Interviewer: The target is the Death on curing protein from Enterobacterales: MIYFLSSQDIIGIHQRMIVAYGGLAGYADPGRIESMATRILNRHIYEGEDDIYILAAAYLLAIARGHCFNDANKRTAFASTALFLRRNGILLRFSPIHEQLTVSAAQGSLDVWHIAEALKQST

The starting nanobody, numbered sequentially along its chain, is: EVQLVESGGGLVQPGGSLRLSCAASGFTVSDYAHSWVRQAPGKGLEWIGRISPDGSIKYNPSLESLVTISRDNSKNTLYLQMNSLRAEDTATYYCARINEPGGEVDNVRLYWGQGTTVTVSS

Designer: Every structure here is a prediction, and every binding outcome is inferred from those structures rather than measured.

Interviewer: What does V105→P do in the binder's CDR3 loop?

Designer: It is predicted to bind more tightly and becomes the template, the design that further changes build on. Valine rests against target F78 and F94, while proline sits against F78 and A82, and neighbouring binder E104 gains a salt bridge to target R86. Proline restricts the backbone, so it may hold the loop in a shape that suits this surface.

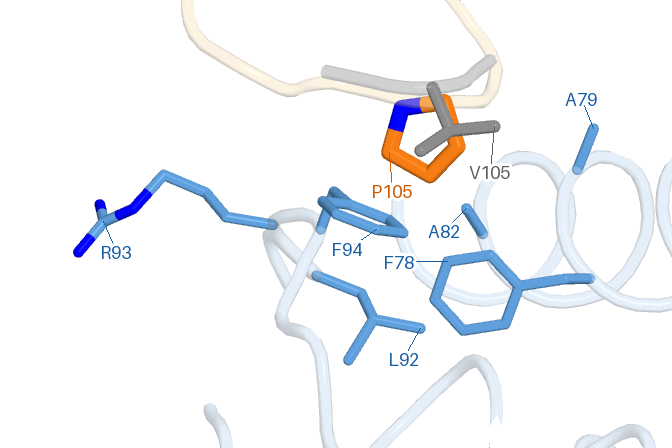
V105→P near target F78, A82 and F94, with the old side chain gray, the new one orange and target residues blue. Only one of the repeated predictions is pictured each time, with dashes for its possible hydrogen bonds; the text counts only contacts that most of the models share.

Interviewer: And A96→P, at the base of CDR3?

Designer: That is predicted to be tolerated, with no gain, so the template stays. Proline meets target V19 more fully than alanine does, but binder V37 loses its own contact with V19. The two effects may cancel.

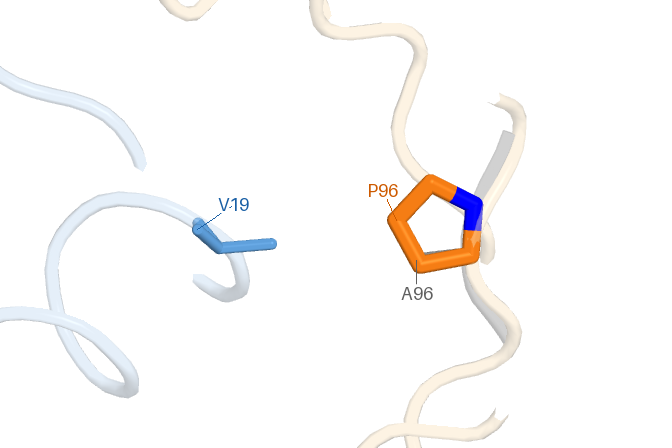
A96→P beside target V19.

Interviewer: What about E104→D in CDR3?

Designer: This variant is predicted to bind more weakly and is set aside. Glutamate pairs with target R86 and touches L91, whereas the shorter aspartate lies against F94 instead. Binder G103 also loses its backbone hydrogen bond to target F94, and binder P105 leaves target A82. In this template, the loop seems to benefit from glutamate's reach.

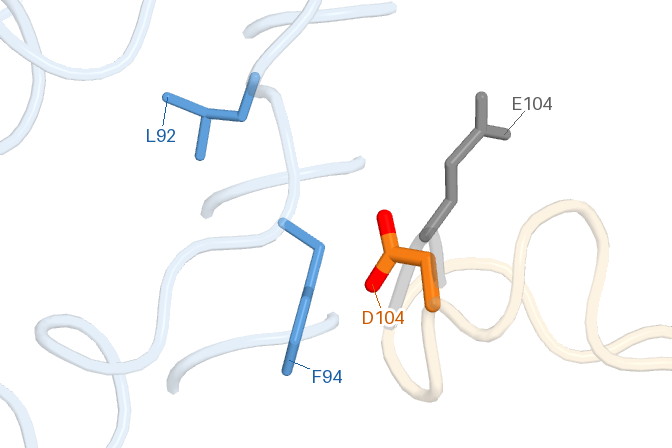
E104→D near target L92 and F94, with the old binder laid onto the new pose.

Interviewer: How does G102→S fare, in the same loop?

Designer: Predicted binding is about the same, and glycine stays. Neither residue makes a lasting contact with the target. The backbone bond between binder G103 and target F94 disappears, which suggests it is dispensable.

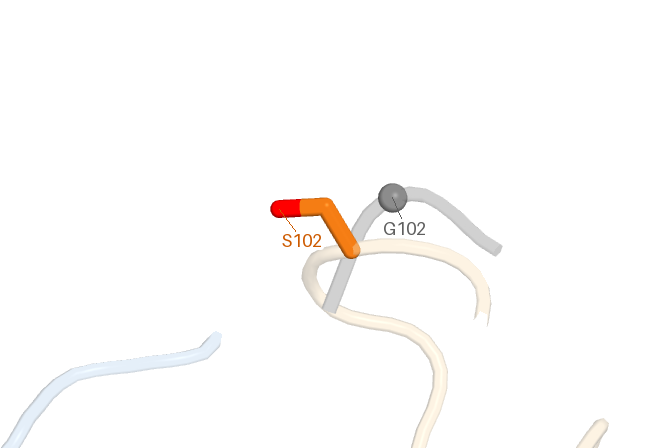
G102→S, with no target residue near enough to draw.

Interviewer: Further along CDR3, what happens with V108→T?

Designer: It is predicted to be severely damaging and is dropped. Valine nestles against target M17 and Y21 while its backbone bonds to R16. Threonine is similar in size but replaces a methyl with a hydroxyl, which is probably costly to bury there. The variant has no reliable modelled placement, so its contacts are unknown.

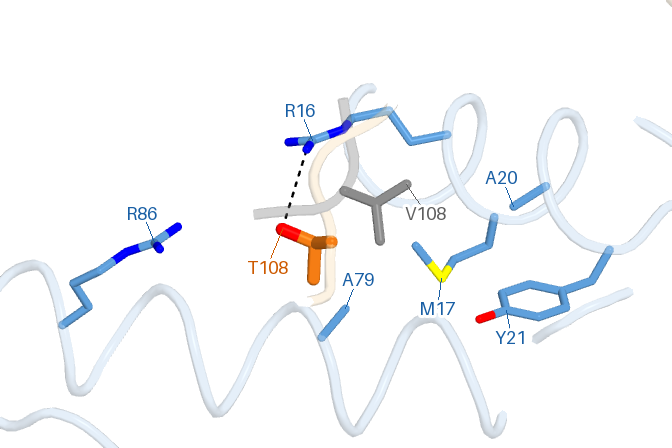
V108→T among target R16, M17, A20 and Y21.

Interviewer: What comes of I98→L + E100→D + L110→S, all in CDR3?

Designer: The combination is predicted to bind far more weakly, and none of it is kept. In the template, I98 touches target A20, E100 hydrogen-bonds to target Y21, and L110 covers target R16 and V19. The variant cannot be placed with confidence. Losing leucine's nonpolar bulk at 110 is a plausible cause, but this round cannot separate the changes.

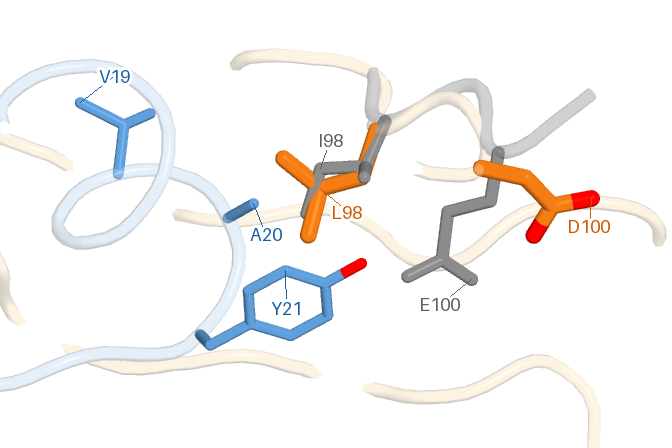
I98→L + E100→D near target V19, A20 and Y21, with the variant laid onto the earlier design's pose.

Interviewer: And S35→M, in CDR1?

Designer: Methionine is predicted to be highly damaging, so serine stays. Serine fits against target V19 and hydrogen-bonds to its backbone. With methionine, no dependable arrangement of the complex emerges, perhaps because the longer side chain lacks room.

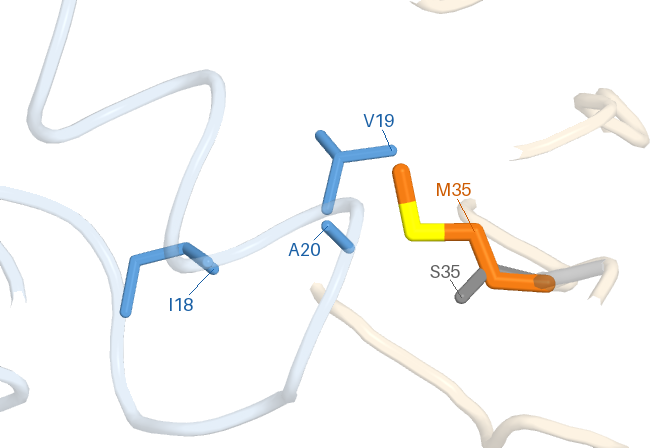
S35→M near target I18, V19 and A20, with the variant laid onto the earlier design's pose.

Interviewer: Back in CDR3, what does G102→Q do?

Designer: It is predicted to be neutral and is not adopted. Like glycine and serine, glutamine finds no steady partner on the target. Binder R109 comes near target R16, but these two positive charges bring no evident net penalty.

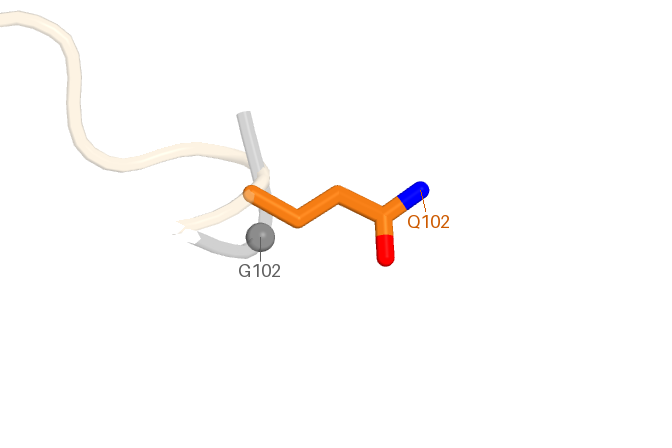
G102→Q, with no target residue within drawing distance.

Interviewer: How about N99→D + E100→I + D106→Y in that loop?

Designer: Together they are predicted to be advantageous, and all three enter the template. Position 99 has no stable target contact before or after. Isoleucine at 100 still lies against target Y21, without glutamate's hydrogen bond. At 106, aspartate touches target A82 and L83 and forms a salt bridge with R86, whereas tyrosine settles on F78, A79 and F94, a nonpolar patch that should suit a ring.

The surroundings shift too. Binder K58 and the P105 backbone gain hydrogen bonds to target Y21, while binder W47 loses touch with it. Binder E104 gives up its salt bridge to target R86 and bonds to the F94 backbone, which binder G103 releases. No single change can take the credit.

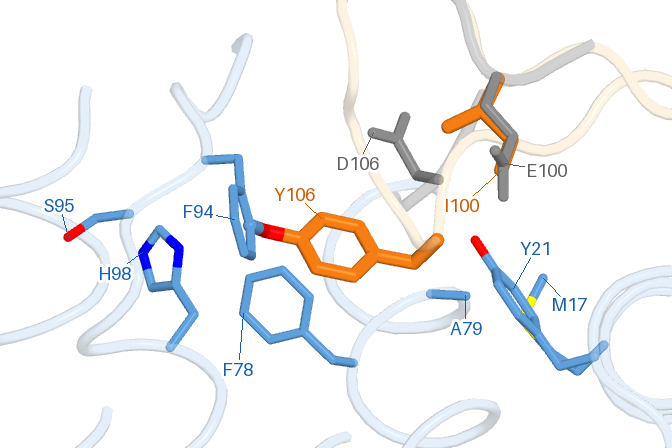
E100→I + D106→Y near target Y21, F78, A79 and F94, with the old binder laid onto the new pose.

Interviewer: What follows from I98→T in CDR3?

Designer: The design is predicted to bind more weakly, so isoleucine remains. Both residues touch target A20, but the smaller, more polar threonine may cover its methyl group less well. The hydrogen bonds from binder K58 to target Y21 and from binder E104 to target F94 also vanish.

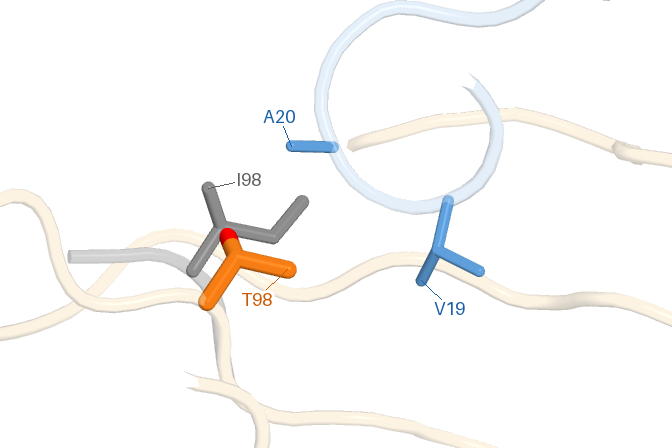
I98→T beside target V19 and A20.

Interviewer: And L110→H, near the end of CDR3?

Designer: It is predicted to be damaging and is left out. Histidine keeps leucine's contacts with target R16 and V19, reaches A20 and adds a hydrogen bond to the R16 backbone. However, binder W47 comes away from target V19, and binder E104 loses its bond to target F94. The added contacts may not repay those losses or the burial of a polar ring.

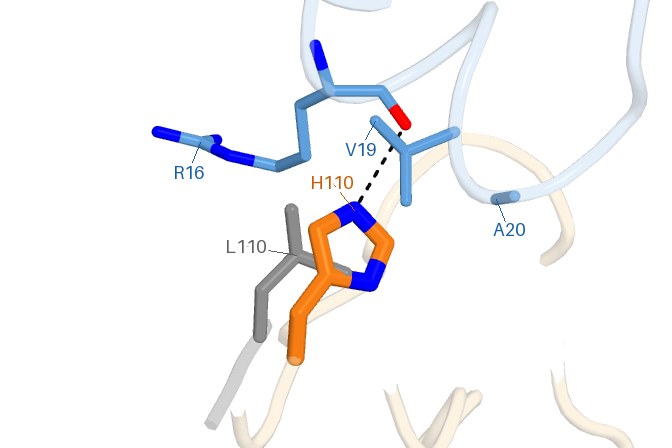
L110→H beside target R16, V19 and A20.

Interviewer: What does Y106→I do in CDR3?

Designer: This one is predicted to bind much more weakly, and tyrosine is retained. Isoleucine leaves target F78, A79 and F94 for A82, L83 and R86, where the original aspartate sits. Binder N107 gains a hydrogen bond to target R86, but binder K58 and P105 lose theirs to target Y21, and binder W47 parts from target V19. Nonpolar character alone seems insufficient, and tyrosine's reach and flat ring probably matter.

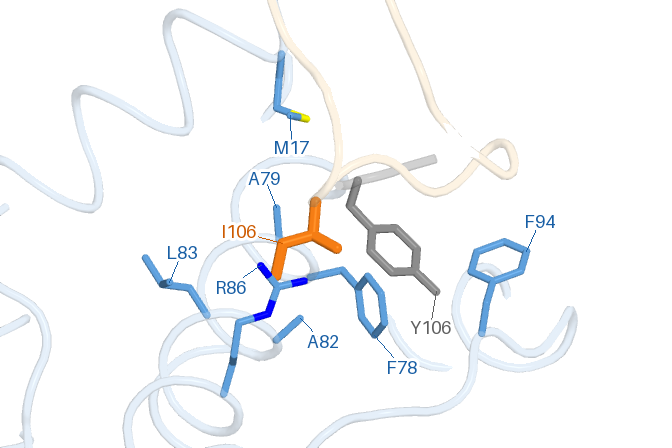
Y106→I among target F78, A79, A82, L83, R86 and F94.

Interviewer: How does E104→D fare on the present template?

Designer: Now it is predicted to bind more tightly, and it is carried forward. Aspartate stays against target F94 but lacks glutamate's hydrogen bond to that backbone, so the contacts do not explain the gain. Unlike in the earlier round, glutamate has no salt bridge to target R86 to lose, which may be why shortening it no longer hurts.

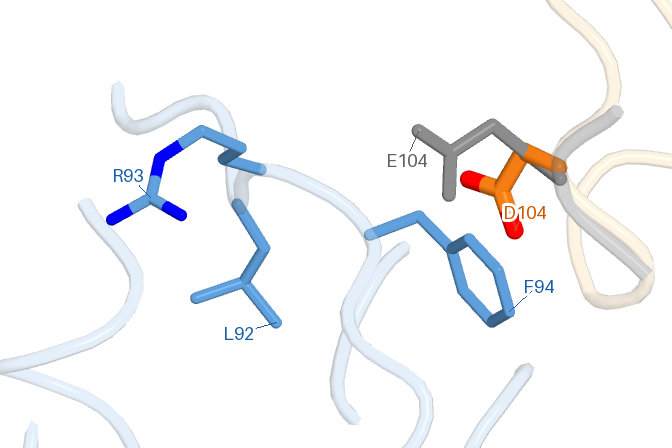
E104→D near target L92, R93 and F94.

Interviewer: What about N107→Y, also in CDR3?

Designer: Predicted binding hardly moves, and the template keeps asparagine. Asparagine only grazes target R86, while tyrosine lies against it. Aromatic rings often pair well with arginine, but this contact brings no apparent benefit.

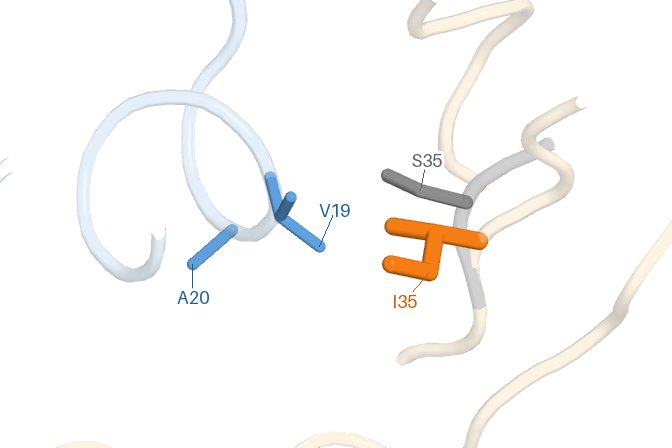
N107→Y beside target R86.

Interviewer: In CDR1, what happens with S35→I?

Designer: Isoleucine is predicted to be very damaging and is rejected. Serine's close, hydrogen-bonded fit against target V19 gives way to a complex too uncertain to interpret. As with methionine, crowding is a likely reason.

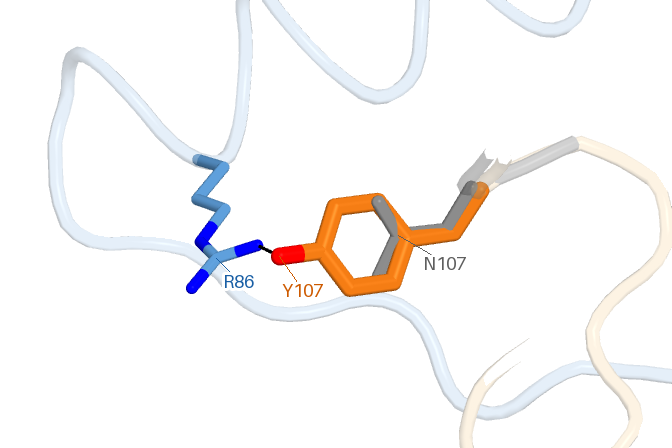
S35→I beside target V19 and A20.

Interviewer: And S35→A?

Designer: Alanine is predicted to be tolerated, though without an advantage that would displace serine. It still touches target V19 but cannot make serine's hydrogen bond. Binder W47 now bonds to that backbone and touches target I18, possibly compensating. Across the variants at 35, small size appears to matter more than the hydroxyl.

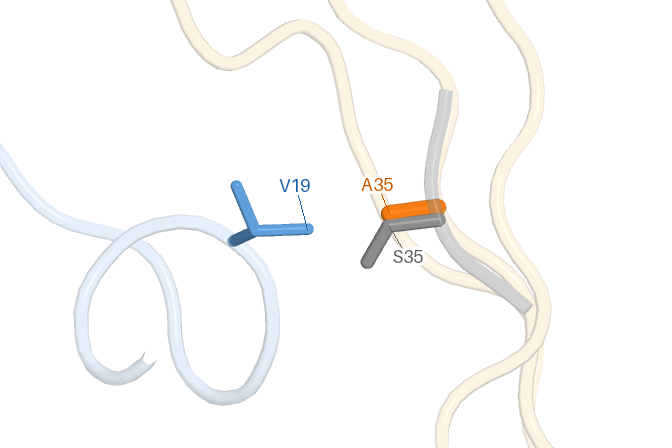
S35→A beside target V19.

Interviewer: What about R50→W + I100→M + L110→I, spanning CDR2 and CDR3?

Designer: The set is predicted to bind more weakly and is not kept. Binder R50 hydrogen-bonds to the backbone of target A20, which tryptophan merely brushes. Methionine at 100 meets target Y21 more fully than isoleucine does in this template, but binder V108 loses contact with Y21. Isoleucine at 110 preserves the contacts with target R16 and V19. The lost arginine bond may contribute, though the changes are not isolated.

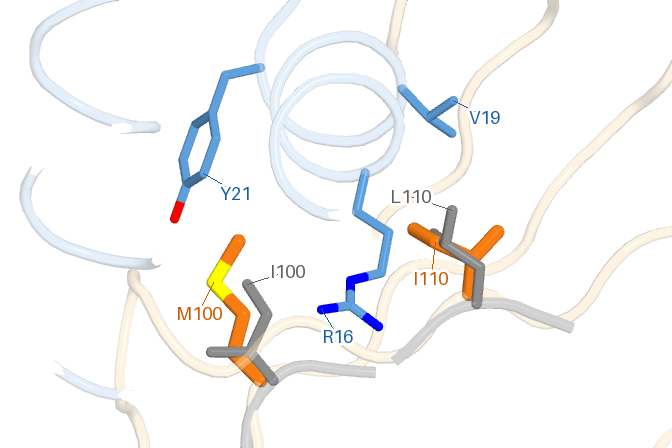
I100→M + L110→I near target R16, V19 and Y21.

Interviewer: Which design comes out best overall?

Designer: The one carrying V105→P + N99→D + E100→I + D106→Y + E104→D, which is predicted to bind far more tightly than the start, with a confidently modelled interface: EVQLVESGGGLVQPGGSLRLSCAASGFTVSDYAHSWVRQAPGKGLEWIGRISPDGSIKYNPSLESLVTISRDNSKNTLYLQMNSLRAEDTATYYCARIDIPGGDPYNVRLYWGQGTTVTVSS

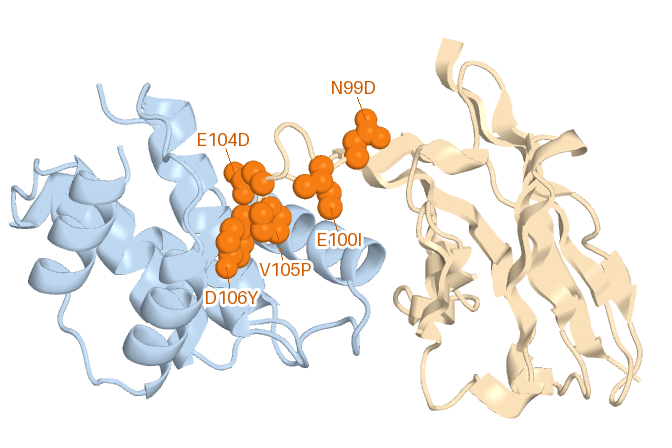
The whole final complex, with the target pale blue, the binder pale orange and side chains that differ from the start as orange spheres.

Interviewer: So what does this target want from a binder?

Designer: The predictions favor close, mostly nonpolar cover of two patches. On the stretch from target Q15 to G22, binder framework residues V37, W47 and W112 gather around target V19, and binder L45 meets Q15. Here the binder does best with a small serine or alanine at 35 and nonpolar I98, V108 and L110, while its R50 bonds to the target A20 backbone.

At the patch around target F78, A79 and F94, the predictions favor binder tyrosine at 106 beside proline at 105. The preferred acid at 104 depends on the surrounding loop: glutamate when it reaches target R86, aspartate in the final arrangement. The changes tried at binder 96, 102 and 107 offer little. The predictions argue against bulk at 35, polar replacements at 98, 108 or 110, and trading the ring at 106 for isoleucine.